Fitting a nanobody to an L-PSP/chorismate mutase-like protein

A site that places a charged glutamate among hydrophobic helical side chains poses a double problem: a binder must cover the nonpolar surface while replacing the hydrogen bonds that polar groups had made with water. The target here, an endoribonuclease L-PSP/chorismate mutase-like domain-containing protein from Hyphomicrobiales, presented such a site, bordered by loops.

Target sequence: MNKFNLPDPVPANGNYTPYHIDGNLIYISGQLPIRDGKLVTTAGDNSFVEIAQLQMEIVTLNILSHVMSAVDGDKNRIKSCVKLTAYLVPPEGFFEHALISNIGSDMINDFLKPPQNHTRTTIGIKSLPLGSLVEADAIFKITE

Starting nanobody (VHH): EVQLVESGGGLVQAGGSLRLSCVASGIDSDTQYMAWYRQPPGNERDWVATIGISFISYADSVKGRFTVSRDNAKNTLYLQMNSLEPEDTATYYCWDFFRQIWGQGTLVTVSS

The predicted pose of the binder on its target:
């Protein structure tokens, strides 16, 4: 039993698909921290970490919703996460990128309850759409 | 429509405790991302705590003294405030991240 409710899958915003299945791999397009068509953010003057932790969680929910859609709701078909890539827009002098991406890794591991190993890249970038501070994509392995 | 209503504020002595509630009225029982903010007299709103699905975070000024929790069956967010200090005096608001709405606020006054 997963401990979180997955949102409806967020549709692609452009000329591409939210996921693509090739053999036993699902490639998930970059997800933004969007719910109901709106960027999820804090109401006030929060630090980067406070905003990015929230946004990383929302992004991960959006990734997992697409994975579930790709397997037609059959969670047993999902074998593992192969790769998580996180893109952050940190302030100057911030170098604790793993603090943010660990949230995504922990959620994925909790969702896929046999112990999981996935590879990961977390990088800082100049900007993301809508002024988002976090985006992520992922690759999952499934049964056919 | 969804509305947020805070309650439980009042006057308390320094070192005391209070428990605030934020009730979400309306249809949506799945509000999963909520926060507490506070506005000290004559100042701007400051972030206090956020509760999500897999994490809870606190402002440094309240960490170890305040605990946020949620009862989804009652659509209620709680803030347990212990070891209160005069600097905690403020109007406390809850915030719904998805709907981007505020409650009306509840006043907490901590006397020395």
């Amino acid at each position: 039993m997963n401990k979180f409710n997955l949102p409806d899958p967020v549709p692609a915003n452009g000329n591409y698909t939210p996921y693509h299945i090739d053999g036993n791999l699902i490639y998930i397009s970059g997800q933004l921290p969007i719910r109901d068509g709106k960027l999820v953010t804090t109401a006030g003057d929060n630090s980067f970490v406070e905003i990015a932790q929230l946004q990383m969680e929302i992004v991960t929910l959006n990734i997992l919703s697409h994975v579930m859609s790709a397997v037609d709701g059959d969670k047993n078909r999902i074998k593992s996460c192969v790769k998580l890539t996180a893109y952050l827009v940190p302030p100057e002098g911030f170098f604790e990128h793993a603090l943010i991406s660990n949230i995504g890794s922990d959620m994925i591991n909790d969702f896929l309850k046999p112990p999981q190993n996935h590879t990961r890249t977390t990088i800082g970038i100049k900007s993301l759409p809508l002024g988002s501070l976090v985006e992520a994509d992922a690759i999952f392995k499934i049964t056919e | 429509e969804v509305q947020l209503v805070e309650s439980g504020g009042g006057l308390v002595q320094a070192g005391g405790s209070l428990r605030l509630s934020c009730v979400a009225s309306g249809i949506d029982s799945d509000t999963q991302y909520m926060a507490w903010y506070r506005q000290p007299p004559g100042n701007e709103r400051d972030w206090v705590a956020t509760i999500g699905i897999s994490f809870i975070s606190y402002a440094d000024s309240v960490k170890g003294r305040f605990t946020v929790s949620r009862d989804n069956a009652k659509n209620t967010l709680y803030l347990q405030m212990n070891s209160l200090e005069p600097e905690d005096t403020a109007t406390y608001y809850c915030w719904d991240f998805f709907r981007q709405i505020w409650g009306q606020g509840t006043l907490v006054t901590v006397s020395s």

All structures and binding outcomes were predicted in silico, not measured. Numbering ran sequentially along each chain, following no antibody scheme.

At the start, the binder's CDR1 and CDR2 lay against the target helix bearing L54, E57, I58 and L61, while CDR3 and several framework residues met the target loop from R35 to N46. This design was the first running best.

The first design combined S54->I and F98->R. Binder S54 had hydrogen-bonded to target E57 through both backbone and side chain, and F98 had rested against target R35, V40 and I58. The pair underperformed badly in silico, and no reliable complex emerged. Repulsion between the new arginine and target R35 was plausible, but the mutations could not be judged separately.

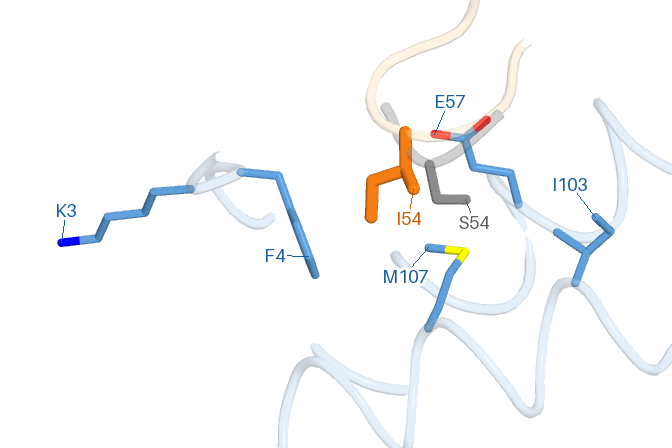
Binder S54->I, with the old side chain in gray, the new in orange, and target residues including E57, I103 and M107 in blue. Dashes in these pictures mark polar contacts in a single prediction; the text counts only contacts that most of the models share.

Q100->L replaced a CDR3 glutamine that had hydrogen-bonded to the backbone of target L39. On its own, it greatly underperformed the running best. Its placement was uncertain, but leucine had no polar side-chain group to offer, so the lost bond probably mattered.

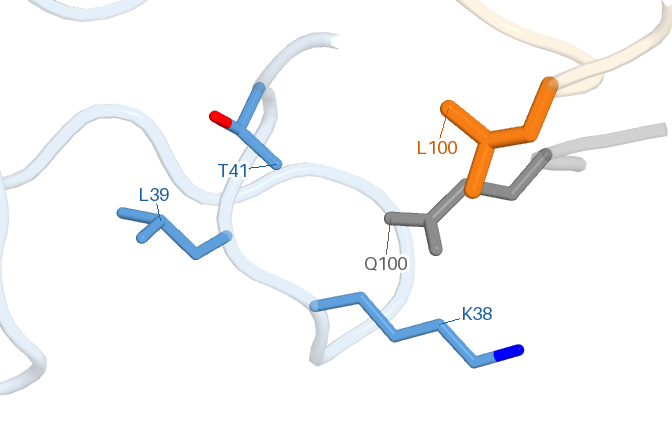
Binder Q100->L beside target K38, L39 and T41.

W95->K and F97->L removed two CDR3 rings, the first from target A43 and the second from target T41, T42 and L54. Severe underperformance followed in silico, without a dependable binding geometry. Lost aromatic surface or a buried lysine charge could have been responsible.

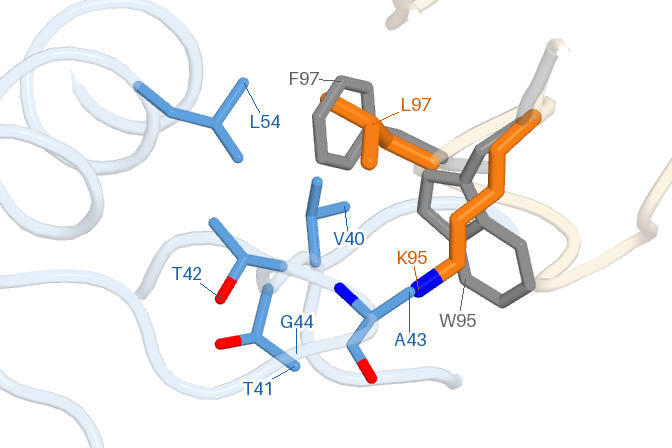
Binder W95->K and F97->L, laid onto the earlier pose, near target T41, T42, A43 and L54.

In the next design, F55->I altered a CDR2 residue lying on target Q53, L54 and E57, and F97->Y added a hydroxyl to the ring against target T41, T42 and L54. It outperformed the start in silico and became the running best. Y97 kept the same partners, while I55 touched target L54 and E57 and made a backbone hydrogen bond to E57; binder S54 lost its side-chain bond there. CDR2 may have settled differently around the glutamate, though neither mutation could claim the gain alone.

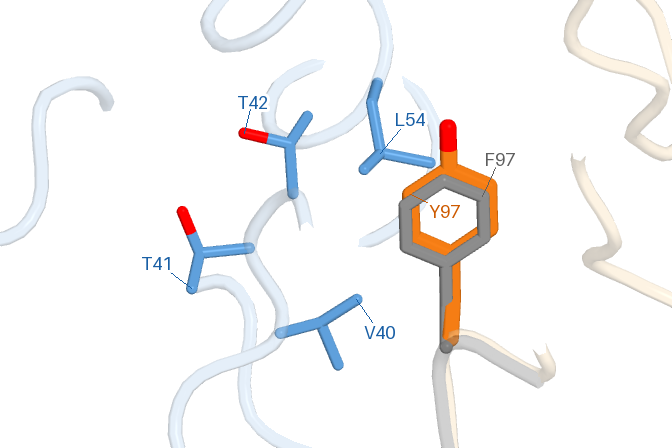
Binder F97->Y among target V40, T41, T42 and L54.

Y97->F removed that hydroxyl near target T41 and T42, and F98->E put an acid where a ring had covered target R35, V40 and I58. This design underperformed by a wide margin and could not be placed reliably. Since the start had accommodated F97, the likelier cause was a carboxylate on a largely nonpolar patch, despite the nearby arginine.

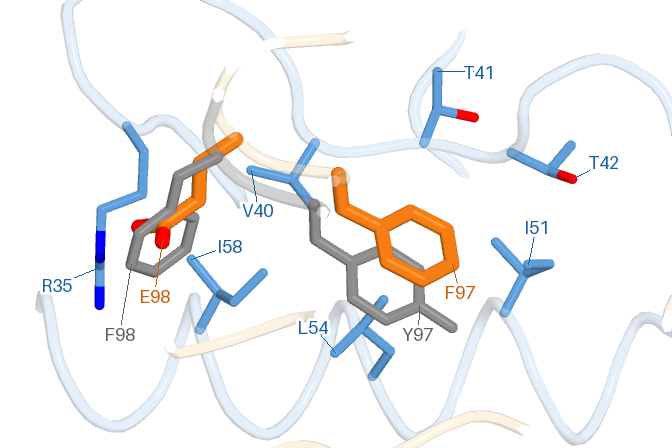
Binder Y97->F and F98->E with target R35, V40, T41, L54 and I58.

I55->N and Y97->V changed the binder residues lying against target L54 and E57 and against target T41, T42 and L54, respectively. In silico, the result heavily underperformed. The nanobody adopted another orientation, with N55 only grazing target L54 and E57, and V97 brushing target F4 and N5. Together the mutations probably removed too much hydrophobic surface to hold the earlier arrangement.

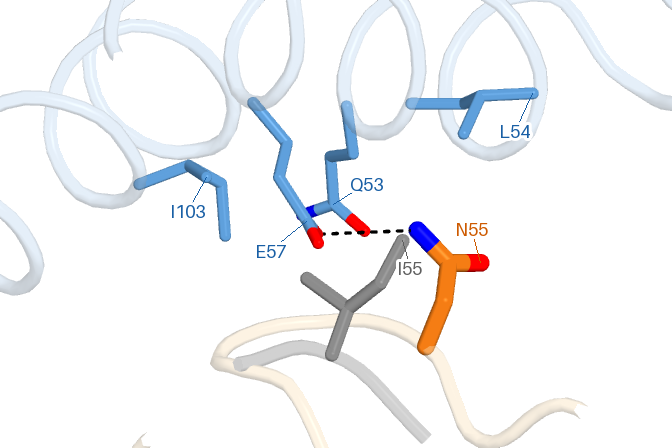
Binder I55->N near target Q53, L54, E57 and I103.

In CDR1, S29->A came with Y33->H. S29 had made no lasting contact, whereas Y33 had covered target L54, E57, I58 and L61 and hydrogen-bonded to E57. The design outperformed the running best, and both mutations were carried forward. H33 retained the bond to E57 and the contact with I58, while A29 remained unengaged. The smaller ring may have fitted more easily, but the contacts did not explain the gain.

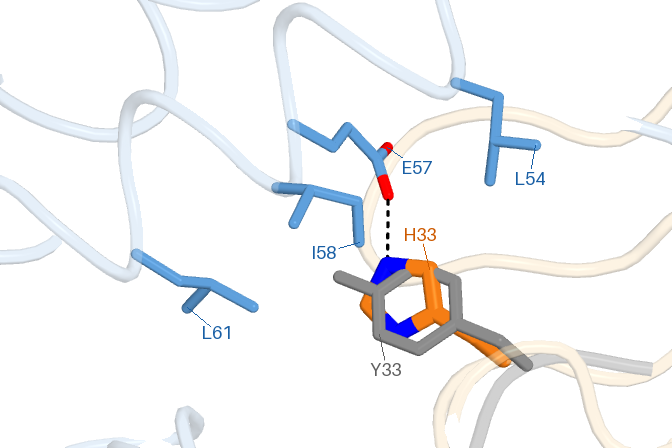
Binder Y33->H facing target L54, E57, I58 and L61.

S54->D and Y97->R introduced charges at a serine again doubly bonded to target E57 and a tyrosine resting on target T41, T42 and L54. The combination underperformed sharply in silico and gave no trustworthy pose. Aspartate might have repelled E57, and arginine might have suited the ring's site poorly.

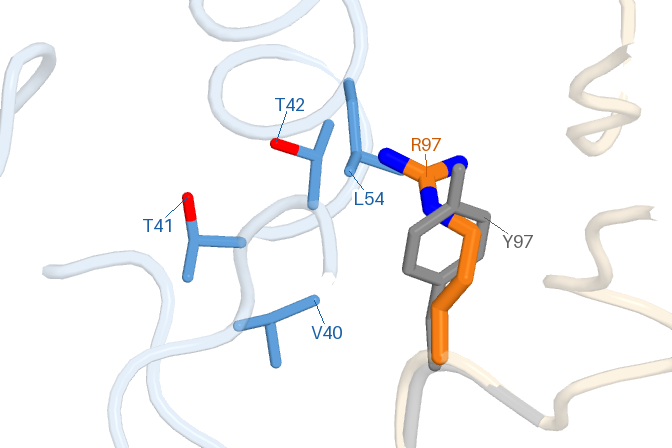
Binder Y97->R, overlaid on the earlier pose, with target V40, T41, T42 and L54.

Q32->L and H33->L replaced a glutamine bonded to the backbone of target N5 and the histidine that engaged target E57 and I58. This design underperformed the running best. L32 lay against target N5 and L33 against target L54 and I58, but both hydrogen bonds were gone, and binder R99 approached the like-charged target R35. The new nonpolar contacts apparently did not repay those costs.

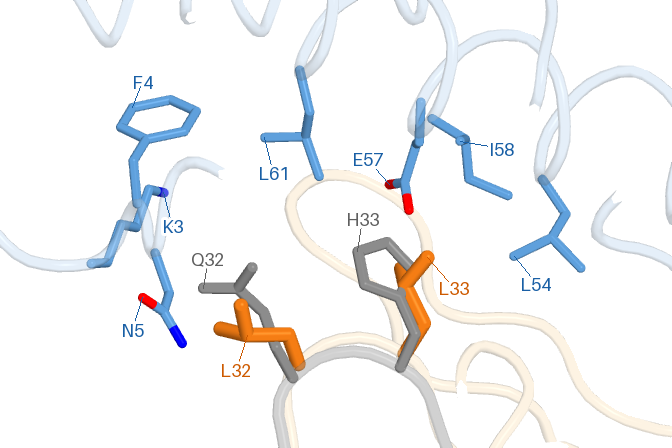
Binder Q32->L and H33->L near target N5, L54, E57 and I58.

I55->F restored the original ring where isoleucine now touched target Q53, L54, E57 and I103. Performance in silico was essentially unchanged, and I55 stayed. F55 lacked the I103 contact and the backbone bond to E57, while binder H33 gained contact with target L54. Either hydrophobic residue seemed adequate, hinting that Y97 had contributed to the earlier gain.

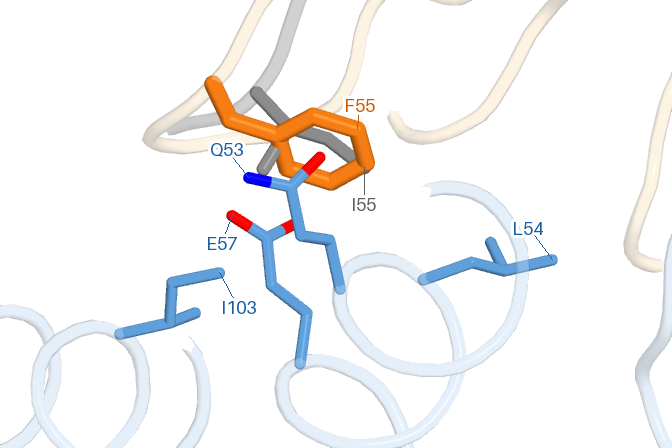
Binder I55->F against target Q53, L54, E57 and I103.

S54->P and F98->Y altered the serine bonded to target E57 and the ring on target R35, V40 and I58. The pair greatly underperformed. Y98 kept those contacts and added a hydrogen bond to R35, whereas P54 touched target E57 and M107 without bonding to either. Proline's lack of a backbone NH made it the likelier cause, although it was not tested alone.

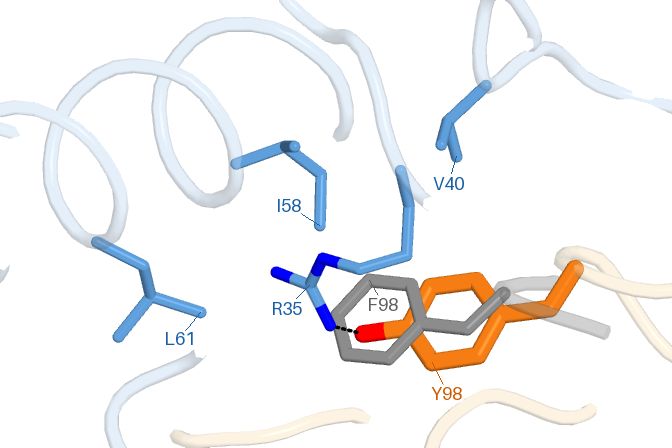
Binder F98->Y beside target R35, V40, I58 and L61.

S54->V changed only that serine, removing the hydroxyl bonded to target E57. The design outperformed in silico and took over as the running best. Valine preserved the backbone bond and reached target I103, D106 and M107, while binder H33 and I53 gained contacts with target L54 and M107, respectively. The added packing appeared to outweigh the lost hydroxyl, which also cast suspicion on F98->R in the first design.

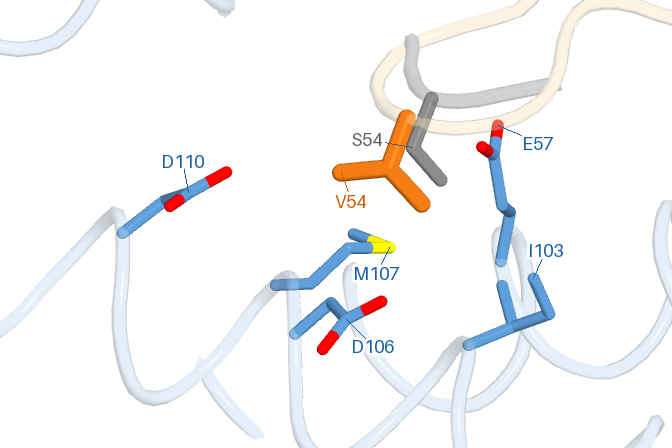
Binder S54->V with target E57, I103, D106 and M107.

D30->N, at a binder position without persistent contacts, accompanied V54->S, which removed the valine from target E57, I103, D106 and M107. In silico, this underperformed. N30 found no steady partner, and S54 kept only the backbone bond to E57, consistent with valine's packing having been useful.

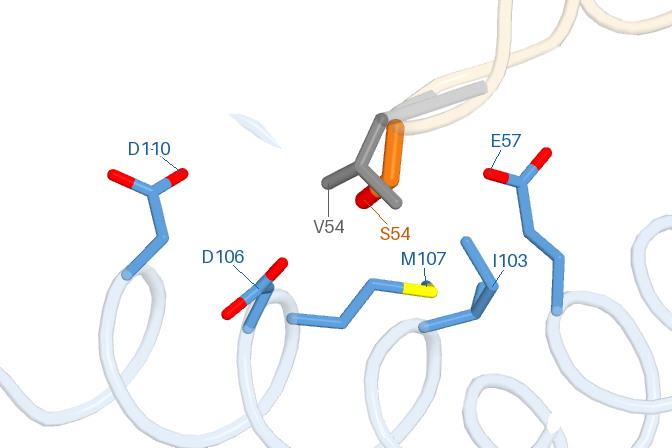
Binder V54->S with target E57, I103, D106 and M107.

S57->R lengthened a CDR2 residue that had no stable target contact. The design came out about level with the running best and was not adopted. Arginine merely skimmed target V49, E50 and Q53, suggesting a position too peripheral to matter much.

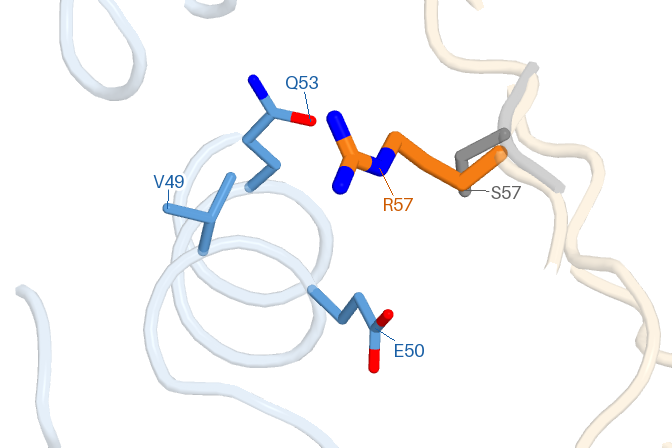
Binder S57->R near target V49, E50 and Q53.

G52->Q and I55->Y enlarged a glycine that had scarcely reached target E57 and the isoleucine on target Q53, L54, E57 and I103. Together they underperformed substantially in silico. Q52 hydrogen-bonded to target E57 and the backbone of target Q53, but Y55 touched only Q53, and binder I53 left target M107. The added bulk may have displaced CDR2.

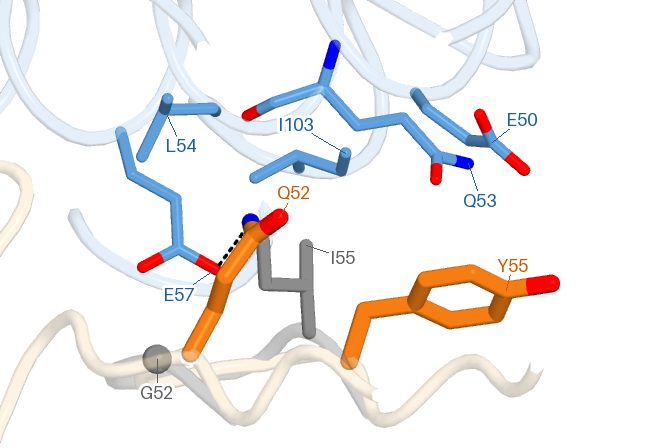
Binder G52->Q and I55->Y beside target Q53, L54, E57 and I103.

I55->G deleted the side chain that covered target Q53, L54, E57 and I103. The design underperformed the running best by a large margin. G55 made no sustained contact, and although binder I53 and F98 gained contacts, framework Y37 lost its bond to target A43 and W47 left target N46. A hydrophobic side chain here seemed to help seat the whole nanobody.

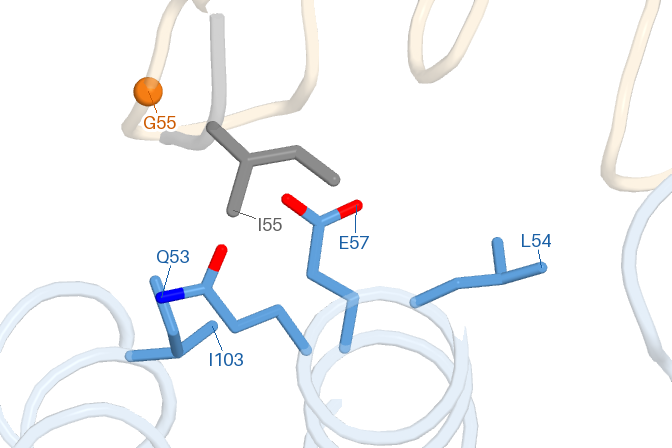
Binder I55->G near target Q53, L54, E57 and I103.

The best design overall carried S29->A, Y33->H, S54->V, F55->I and F97->Y. It far outperformed the start in silico, with a confidently modelled interface.

Final sequence: EVQLVESGGGLVQAGGSLRLSCVASGIDADTQHMAWYRQPPGNERDWVATIGIVIISYADSVKGRFTVSRDNAKNTLYLQMNSLEPEDTATYYCWDYFRQIWGQGTLVTVSS

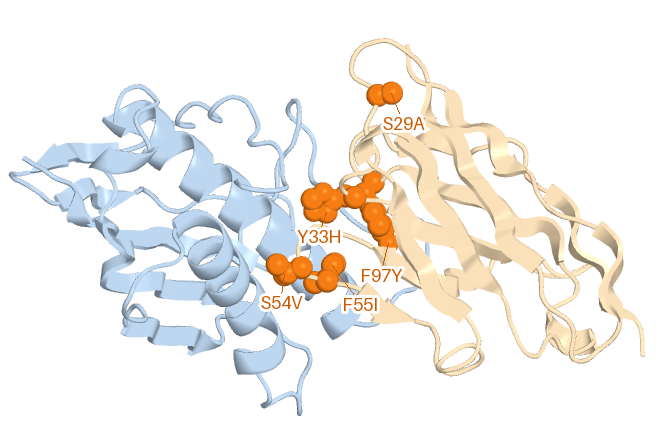
The final complex, with the target in pale blue, the binder in pale orange, and side chains differing from the start as orange spheres.

The predictions favored a binder that satisfied target E57 through H33 and the backbone of positions 53 to 55, while those positions' hydrophobic side chains covered the surrounding surface. Valine was preferred at binder position 54, and isoleucine or phenylalanine at 55. Along the target loop, the favored binder kept aromatic W95, Y97 and F98, a glutamine at 100 for the backbone of target L39, and framework contacts from Y37, W47 and W102. Predicted binding suffered from leucine at 100 or glycine at 55. On the less certain evidence of paired mutations, the predictions also argued against charges at 54, 95, 97 or 98, proline at 54, added bulk at 52, and leucines replacing the hydrogen-bonding residues at 32 and 33.